# Minibinder variants against a SnoaL-like domain-containing protein

The target was a SnoaL-like domain-containing protein from leotiomyceta, or possibly one domain of it.

Target sequence: MVSADHIRAIFEPIARGDMASFWPHVEPDVDWTVKEFQQGTRPLSSTWAGPLHLVVQNIIVDGNQAAVELKAVDTTTKSGDPFPNEYTWVLGFNDNGKIATVRAYMDTDLVTRVIEKNS

Starting binder sequence: SLEEIAESLYRAFEAFRRSGKALEHLEFYQKVAGSLEQSMLALNSPPPEELVKNITSKAERYMKEIEEILAQ

Computed backbone of the complex, before any changes:
Amino acid sequence: MVSADHIRAIFEPIARGDMASFWPHVEPDVDWTVKEFQQGTRPLSSTWAGPLHLVVQNIIVDGNQAAVELKAVDTTTKSGDPFPNEYTWVLGFNDNGKIATVRAYMDTDLVTRVIEKNS
Amino acid sequence: SLEEIAESLYRAFEAFRRSGKALEHLEFYQKVAGSLEQSMLALNSPPPEELVKNITSKAERYMKEIEEILAQ
């Protein structure tokens, strides 16, 4: 069983750009999928000017599954444009309390525009 | 390096997308996109070495699987 407080603690470091503290909560063989695709992720990784800051907007928990709504804050592209993307990561936790599955949904129109402008 | 692996996976993914076979293999296509997302996040803020090894190994497996699909 997972709680919203536990999930919030897992994601809190990412709000200040510290994804490194997030990774220990993820299984090395995690099943990570992106359900919406525009062009792949290379242009996105090329577009951020600094650390990605994700702030939790909402958490919905059911047993070992959770939907975590996230917003990128203080995040800009290398061209200087804001990148206020919003995500929902649907998480599956295993019996050890680690993230074993991730289904990522995101604002595909914003992602497409960023890729087109920065490609 | 992780950057080189991520670049190679992106090129394979782009070839896969352009092939028109993505709908036939949609679940796998979404897993490749997930591996790219993991790689991008890992480049932005590095994980422990064990996870880096697993991200790299997964990317290599997916690239090989893409090659097999494109050879059909």
């Amino acid at each position: 069983m997972v709680s919203a407080d536990h999930i919030r603690a897992i994601f809190e470091p990412i709000a200040r750009g510290d994804m490194a503290s997030f990774w220990p909560h993820v299984e090395p063989d995690v099943d990570w999928t992106v359900k919406e695709f525009q062009q792949g992720t290379r242009p996105l990784s090329s577009t951020w000017a600094g650390p990605l800051h994700l702030v939790v907007q909402n958490i919905i928990v059911d047993g070992n599954q959770a939907a975590v709504e996230l917003k990128a804050v203080d995040t800009t592209t290398k061209s200087g444009d804001p990148f206020p993307n919003e995500y929902t990561w649907v998480l599956g936790f295993n019996d050890n309390g680690k993230i074993a599955t991730v289904r990522a949904y995101m604002d595909t129109d914003l992602v497409t525009r960023v890729i087109e402008k920065n490609s | 390096s992780l950057e080189e692996i991520a670049e190679s996976l992106y090129r394979a993914f782009e070839a896969f997308r352009r092939s028109g076979k993505a709908l036939e293999h949609l679940e796998f296509y979404q897993k490749v996109a997930g591996s790219l997302e993991q790689s991008m996040l890992a480049l932005n803020s590095p994980p422990p070495e064990e996870l880096v090894k697993n991200i790299t190994s997964k990317a290599e497996r997916y690239m090989k699987e893409i090659e097999e699909i494109l050879a059909q």

Every gain, loss and unchanged result described here, like every structure, was estimated by computation and not measured.

Step 1. Swapping Leu51 to Met in the binder's third helix was computed to be favorable, and the variant became the parent sequence. Leucine had rested against target Trp23 and Pro28. Methionine kept both contacts and also reached target Val26, so its longer, more flexible side chain probably fitted this nonpolar patch more fully. Elsewhere, binder Phe13 met target Thr41, and binder Asn54 met target Asp29.

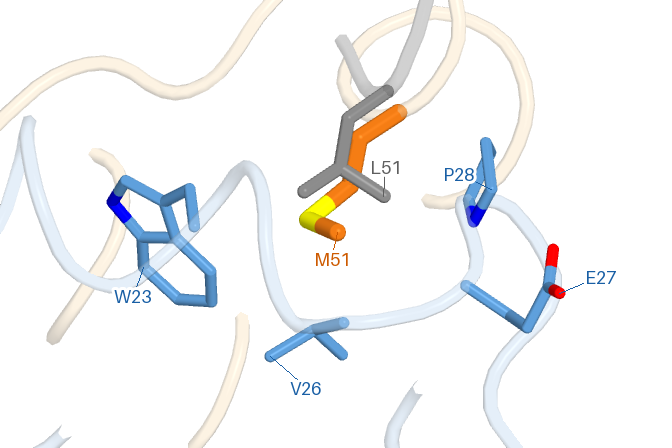
Leu51 to Met, with the old side chain in gray, the new one in orange, and target Trp23, Val26, Glu27 and Pro28 in blue. The close-ups each come from a single predicted structure, whose polar contacts are dashed; a bond that most other predictions lack is treated as absent in the text.

Step 2. With Gly34 changed to Tyr in the second helix, the binder underperformed by a wide margin in silico, and the swap was dropped. Glycine had only grazed the target strand at Trp32, Thr33 and Val34. The variant could not be placed reliably on the target, suggesting that the helix ran too close to this strand to admit an aromatic ring.

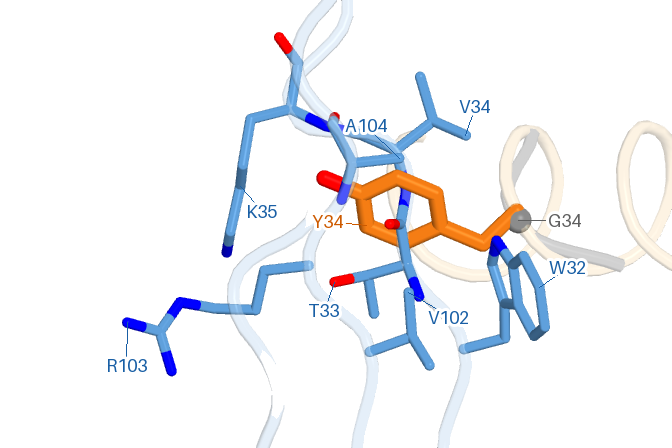
Gly34 to Tyr, overlaid on the parent's pose, near target Trp32, Thr33, Val34 and Lys35.

Step 3. Ala33 to Thr, also in the second helix, made the modelled interaction weaker and was not kept. Threonine retained alanine's contact with target Val34 and added a hydrogen bond to that residue's backbone, while binder Lys31 lost its packing against target Thr33. Side chains branched at the beta carbon tend to suit helices poorly, a cost that may have outweighed the added bond.

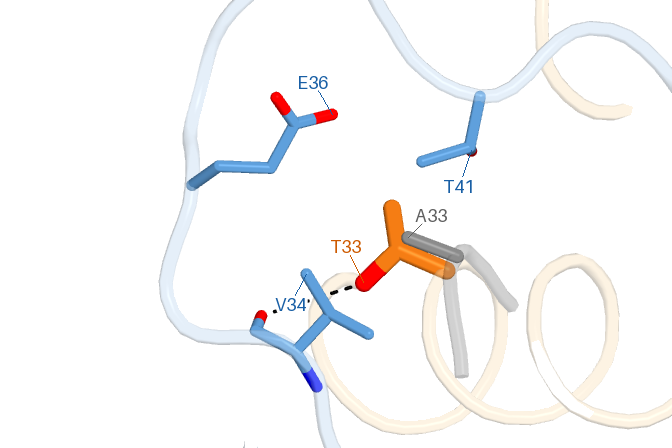
Ala33 to Thr beside target Val34, Glu36 and Thr41.

Step 4. Arg17 to Gln in the first helix and Gly34 to Arg in the second were together computed to be highly unfavorable, and both were discarded. Binder Arg17 had been in marginal contact with target Gln38, and the variant had no dependable placement. Crowding at position 34 would agree with step 2, although the two swaps were not separated.

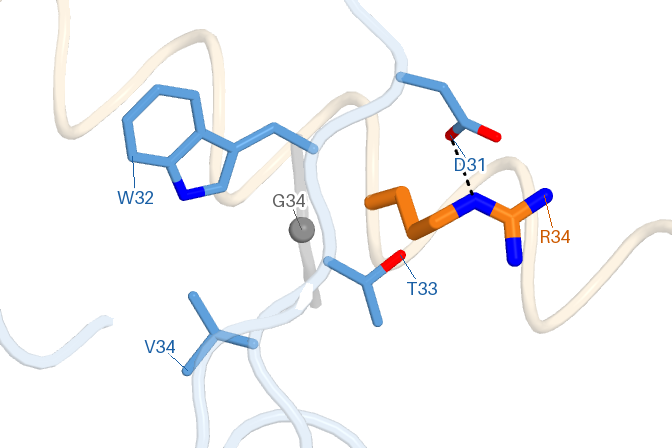
Gly34 to Arg with target Asp31, Trp32, Thr33 and Val34.

Step 5. Changing Asn54 to Leu in the third helix left the modelled interaction about the same, so the parent sequence stood. Asparagine had touched target Pro28 and Asp29, whereas leucine touched only Pro28. Binder Ser45 gained a hydrogen bond to the backbone of target Met19, and binder Phe13 lost contact with target Thr41. A more hydrophobic side chain apparently offered little here by itself.

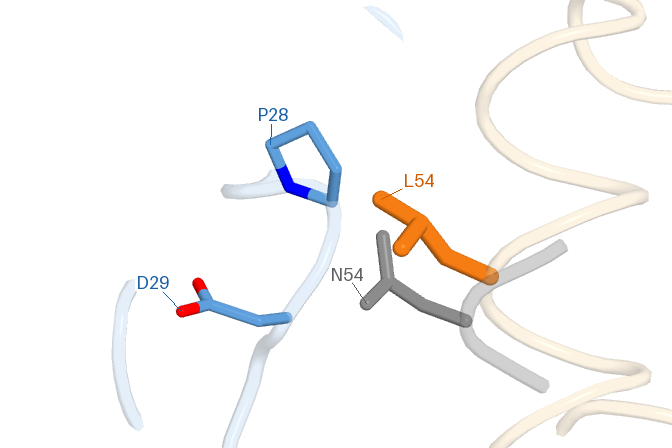
Asn54 to Leu next to target Pro28 and Asp29.

Step 6. A variant carrying Glu7 to Val in the first helix and Gly34 to Gln in the second greatly underperformed in silico and was set aside. Binder Glu7 had lain against target Leu44, but no trustworthy complex emerged to show what valine did. Aromatic, charged and neutral polar replacements for Gly34 had now fared alike, which pointed to size as the likely problem, though only tyrosine was tested alone.

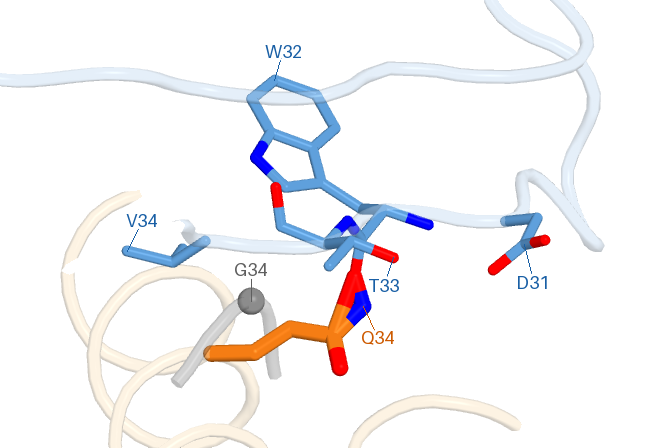
Gly34 to Gln alongside target Asp31, Trp32, Thr33 and Val34.

Step 7. After the swap of Glu37 to Gln in the second helix, the modelled interaction got stronger, and Gln37 joined Met51 in the parent sequence. Both glutamate and glutamine hydrogen-bonded to target Trp32 and packed against target Val34, while binder Phe13 lost its contact with target Thr41. The contacts therefore did not explain the gain. Plausibly, a neutral amide was easier to bury than a charged carboxylate in these largely nonpolar surroundings.

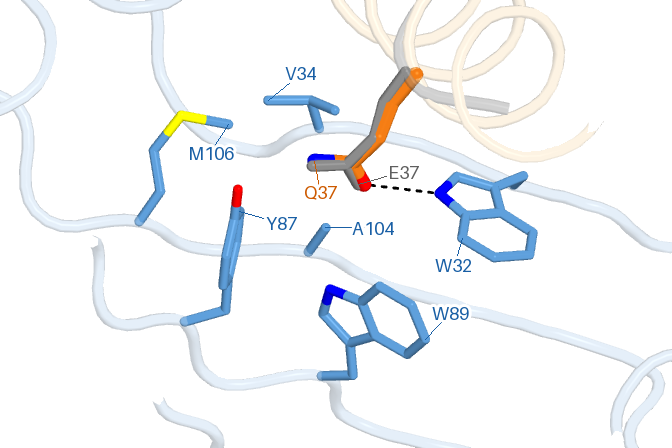
Glu37 to Gln among target Trp32, Val34, Tyr87, Trp89, Ala104 and Met106.

Step 8. Pairing Gly34 to Met with Gln38 to Val, both in the second helix, was computed to be very unfavorable, and neither was retained. Binder Gln38 had leaned on target Trp32, but the variant's position was too uncertain for its contacts to be read. Even flexible methionine seemed not to fit at position 34, although valine may have added a penalty of its own.

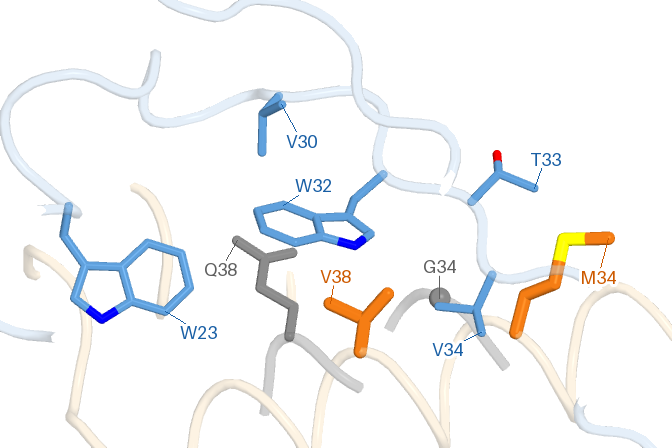
Gly34 to Met and Gln38 to Val with target Trp23, Val30, Trp32, Thr33 and Val34.

Step 9. Ser35 to Leu and Ala42 to Trp, both in the second helix, made the modelled interaction much weaker, leaving the parent sequence unchanged. Position 35 still only brushed target Trp32, while the new tryptophan packed against target Trp23, which alanine had scarcely reached. Among other shifts, binder Asn44 lost its hydrogen bonds to the backbone of target Gly50 and Leu52, and binder Met40 traded target Pro43 for Leu52. The bulky ring may have displaced this end of the helix, but neither swap was isolated.

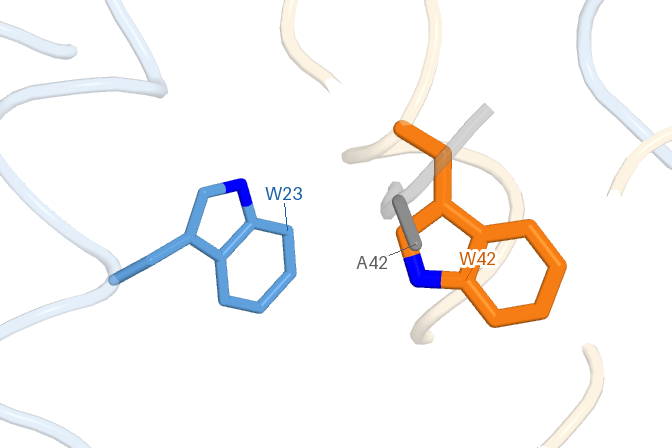
Ala42 to Trp beside target Trp23.

Step 10. With Gln38 changed to Ser in the second helix and Ser45 to Val in the following loop, the binder underperformed in silico, and the pair was dropped. Position 38 stayed in contact with target Trp32. Val45 touched target Met19 and Ala20 and kept the main-chain hydrogen bond to target Trp23, but lacked serine's bond to the Ala20 backbone. Binder Arg11 also came near the like-charged target Arg42. Either the missing hydroxyl or this repulsion could have contributed.

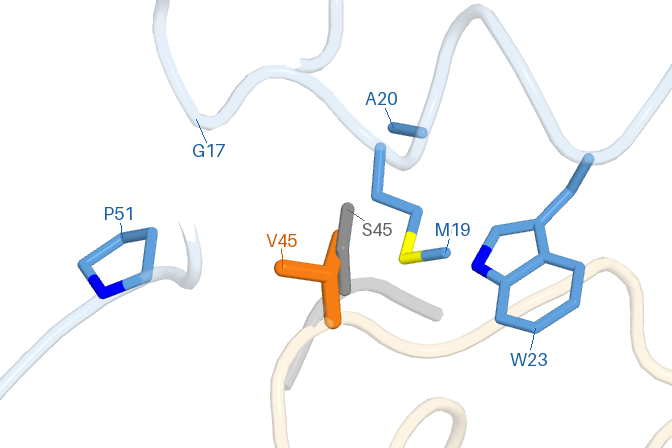
Ser45 to Val with target Gly17, Met19, Ala20, Trp23 and Pro51.

Step 11. Ser45 to Met, made alone in that loop, was computed to be strongly unfavorable and was not adopted. Methionine lay against target Asp18 and Met19 and preserved the main-chain bond to target Trp23, but the hydrogen bond to target Ala20 again disappeared. Extra packing appeared to be a poor substitute for a small hydroxyl group able to pair with the target's backbone.

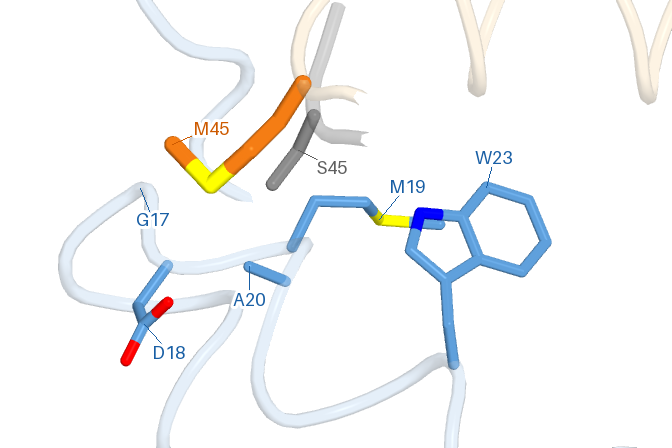
Ser45 to Met near target Gly17, Asp18, Met19, Ala20 and Trp23.

Step 12. Ala33 to Lys in the second helix, combined with Asn44 to Ser in the following loop, was computed to be roughly neutral, and the parent sequence stayed. Lysine kept the contact with target Val34 and added a salt bridge to target Glu36, a hydrogen bond to target Gln38 and packing against target Leu44. Serine still touched target Pro51 but lost asparagine's bonds to the backbone of target Gly50 and Leu52. Gains and losses, including several elsewhere in the interface, may have cancelled.

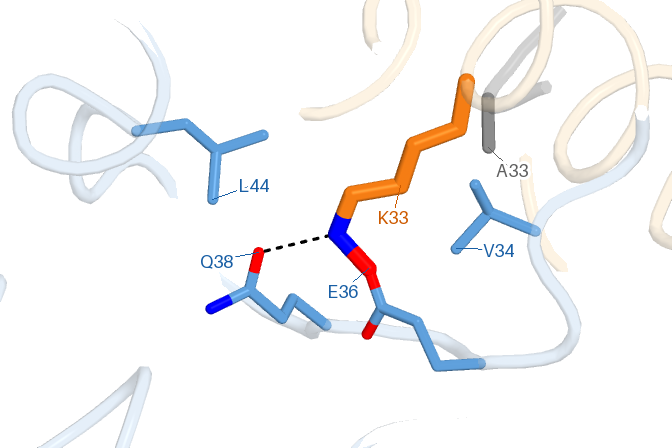
Ala33 to Lys with target Val34, Glu36, Gln38 and Leu44.

Step 13. When Ser45 was swapped to Leu, the modelled interaction got far weaker, so serine remained. Like methionine, leucine contacted target Asp18 and Met19 and kept the main-chain bond to target Trp23 while giving up the bond to target Ala20. Binder Pro48 also parted from target Trp23, and binder Asn54 from target Asp29. This reinforced the inference that the loop needed a small hydrogen-bonding side chain here.

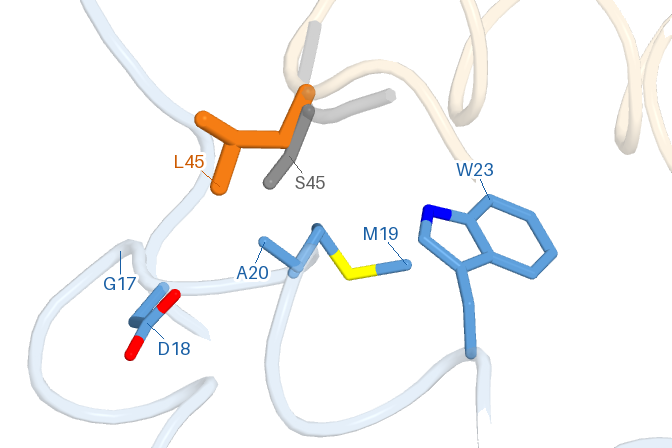
Ser45 to Leu beside target Gly17, Asp18, Met19, Ala20 and Trp23.

Step 14. A variant carrying Leu43 to Glu in the second helix and Asn54 to Val in the third outperformed the parent sequence in silico and replaced it. Leucine had made only glancing contact with target Ser45, whereas glutamate formed a salt bridge with target Arg42. Valine touched target Pro28 and Asp29, as asparagine had. Among other changes, binder Tyr29 gained a hydrogen bond to the backbone of target Gln38, and binder Ala42 settled against target Trp23. The charge pair was a plausible contributor, but the gain could not be assigned to either swap.

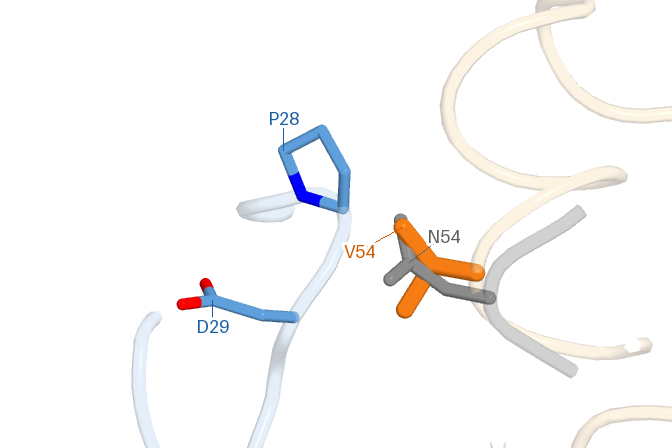
Asn54 to Val next to target Pro28 and Asp29.

Step 15. Ala42 to Phe in the second helix and Val54 to Ile in the third were jointly computed to be unfavorable and were not carried forward. Both larger residues kept the same target partners, Trp23 for position 42 and Pro28 and Asp29 for position 54. Binder Gln38 lost contact with target Trp23, as did binder Phe13 with target Gly40, and binder Tyr29 moved its hydrogen bond from target Gln38 to Phe37. As in step 9, a ring at position 42 may have disturbed its neighbors, though isoleucine could also have mattered.

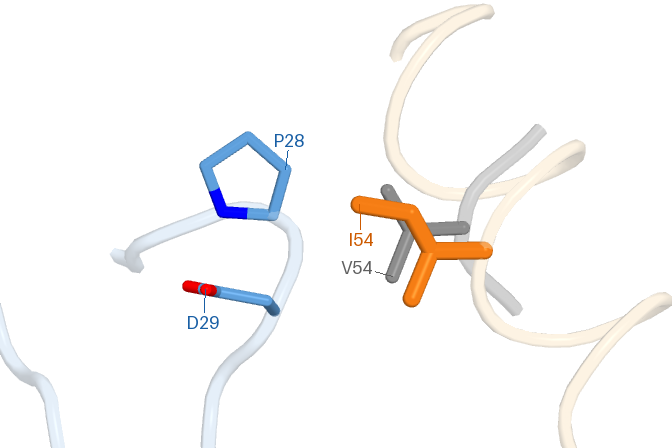
Val54 to Ile with target Pro28 and Asp29.

Step 16. Combining Ala33 to Ile with Glu43 to Tyr in the second helix weakened the modelled interaction, and the parent sequence was retained. Isoleucine reached target Gly40 as well as Val34, while tyrosine rested on target Ser45 and gave up the salt bridge to target Arg42. Losing that bridge and again placing a beta-branched residue at position 33 were both possible causes.

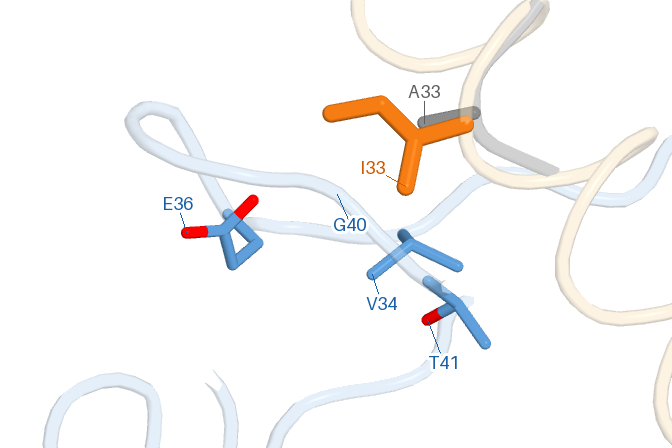
Ala33 to Ile near target Val34, Glu36, Gly40 and Thr41.

Step 17. Leu23 to Pro, in the loop between the first two helices, performed about level with the parent sequence in silico and was not taken up. Both residues packed against target Phe37. Among the shifts elsewhere, binder Met40 exchanged target Trp48 for Leu52. The loop seemed to tolerate proline's restricted backbone, with either side chain supplying a nonpolar surface for the target's ring.

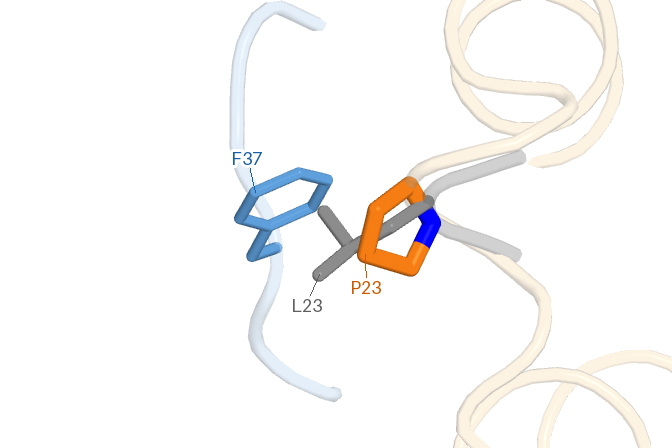
Leu23 to Pro beside target Phe37.

Step 18. Leu36 to Ser in the second helix was computed to be highly unfavorable and was discarded. Leucine had only skimmed target Gly40 and Thr41, yet the variant could not be positioned with any certainty. Such light contacts did not account for the result. Leucine may instead have supported the packing of the binder's own helices, which a small polar residue would do poorly.

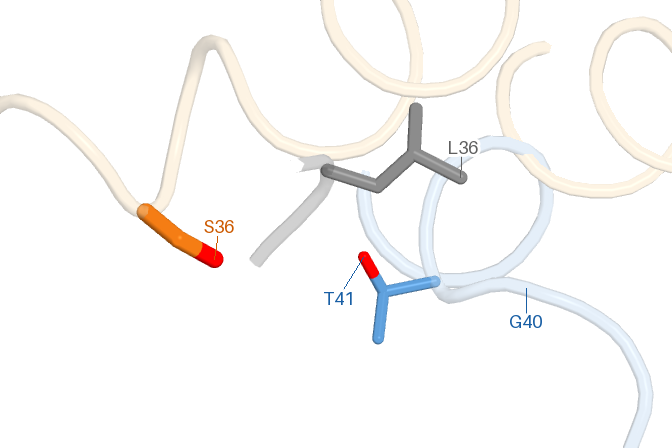
Leu36 to Ser, overlaid on the parent's pose, with target Gly40 and Thr41.

The best design overall came from step 14 and carried Glu37 to Gln, Leu43 to Glu, Leu51 to Met and Asn54 to Val. It far outperformed the starting binder in silico, and its interface was predicted with confidence.

Final binder sequence: SLEEIAESLYRAFEAFRRSGKALEHLEFYQKVAGSLQQSMLAENSPPPEEMVKVITSKAERYMKEIEEILAQ

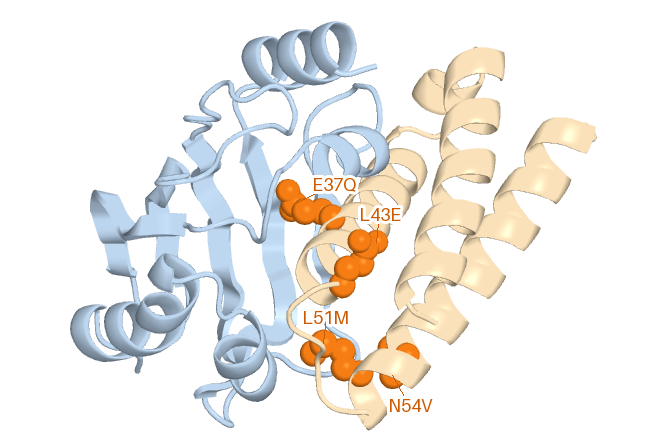
The whole final complex, with the target in pale blue, the binder in pale orange and the side chains that differ from the start as orange spheres.

The predictions favored a binder whose second helix lay close along the target strand from Asp31 to Val34. That meant glycine at binder position 34, alanine at 33 (lysine was tolerated in a paired swap) and a neutral amide at 37 to hydrogen-bond with target Trp32. Binder Gln30 paired with the backbone of target Val34, and binder Lys31 formed a salt bridge with target Asp31. Hydrophobic contact came from binder Leu41 against target Met19, Trp23, Trp32 and Trp89, and from binder Met40 against target Trp48. The binder's aromatic Tyr10, Phe13 and Tyr29 covered the target stretch from Phe37 to Pro43. These aromatics, like Gln30, Lys31, Met40 and Leu41, were never varied.

Around that core, the predictions preferred serine at binder position 45 for hydrogen bonds to the target backbone, methionine at 51 for the patch of target Trp23, Val26 and Pro28, and leucine over serine at 36. Glutamate at 43, facing target Arg42, was favored together with valine at 54. The changes to avoid, by these estimates, were large side chains at 34, larger nonpolar ones at 45 and, less certainly, beta-branched residues at 33 and aromatic rings at 42.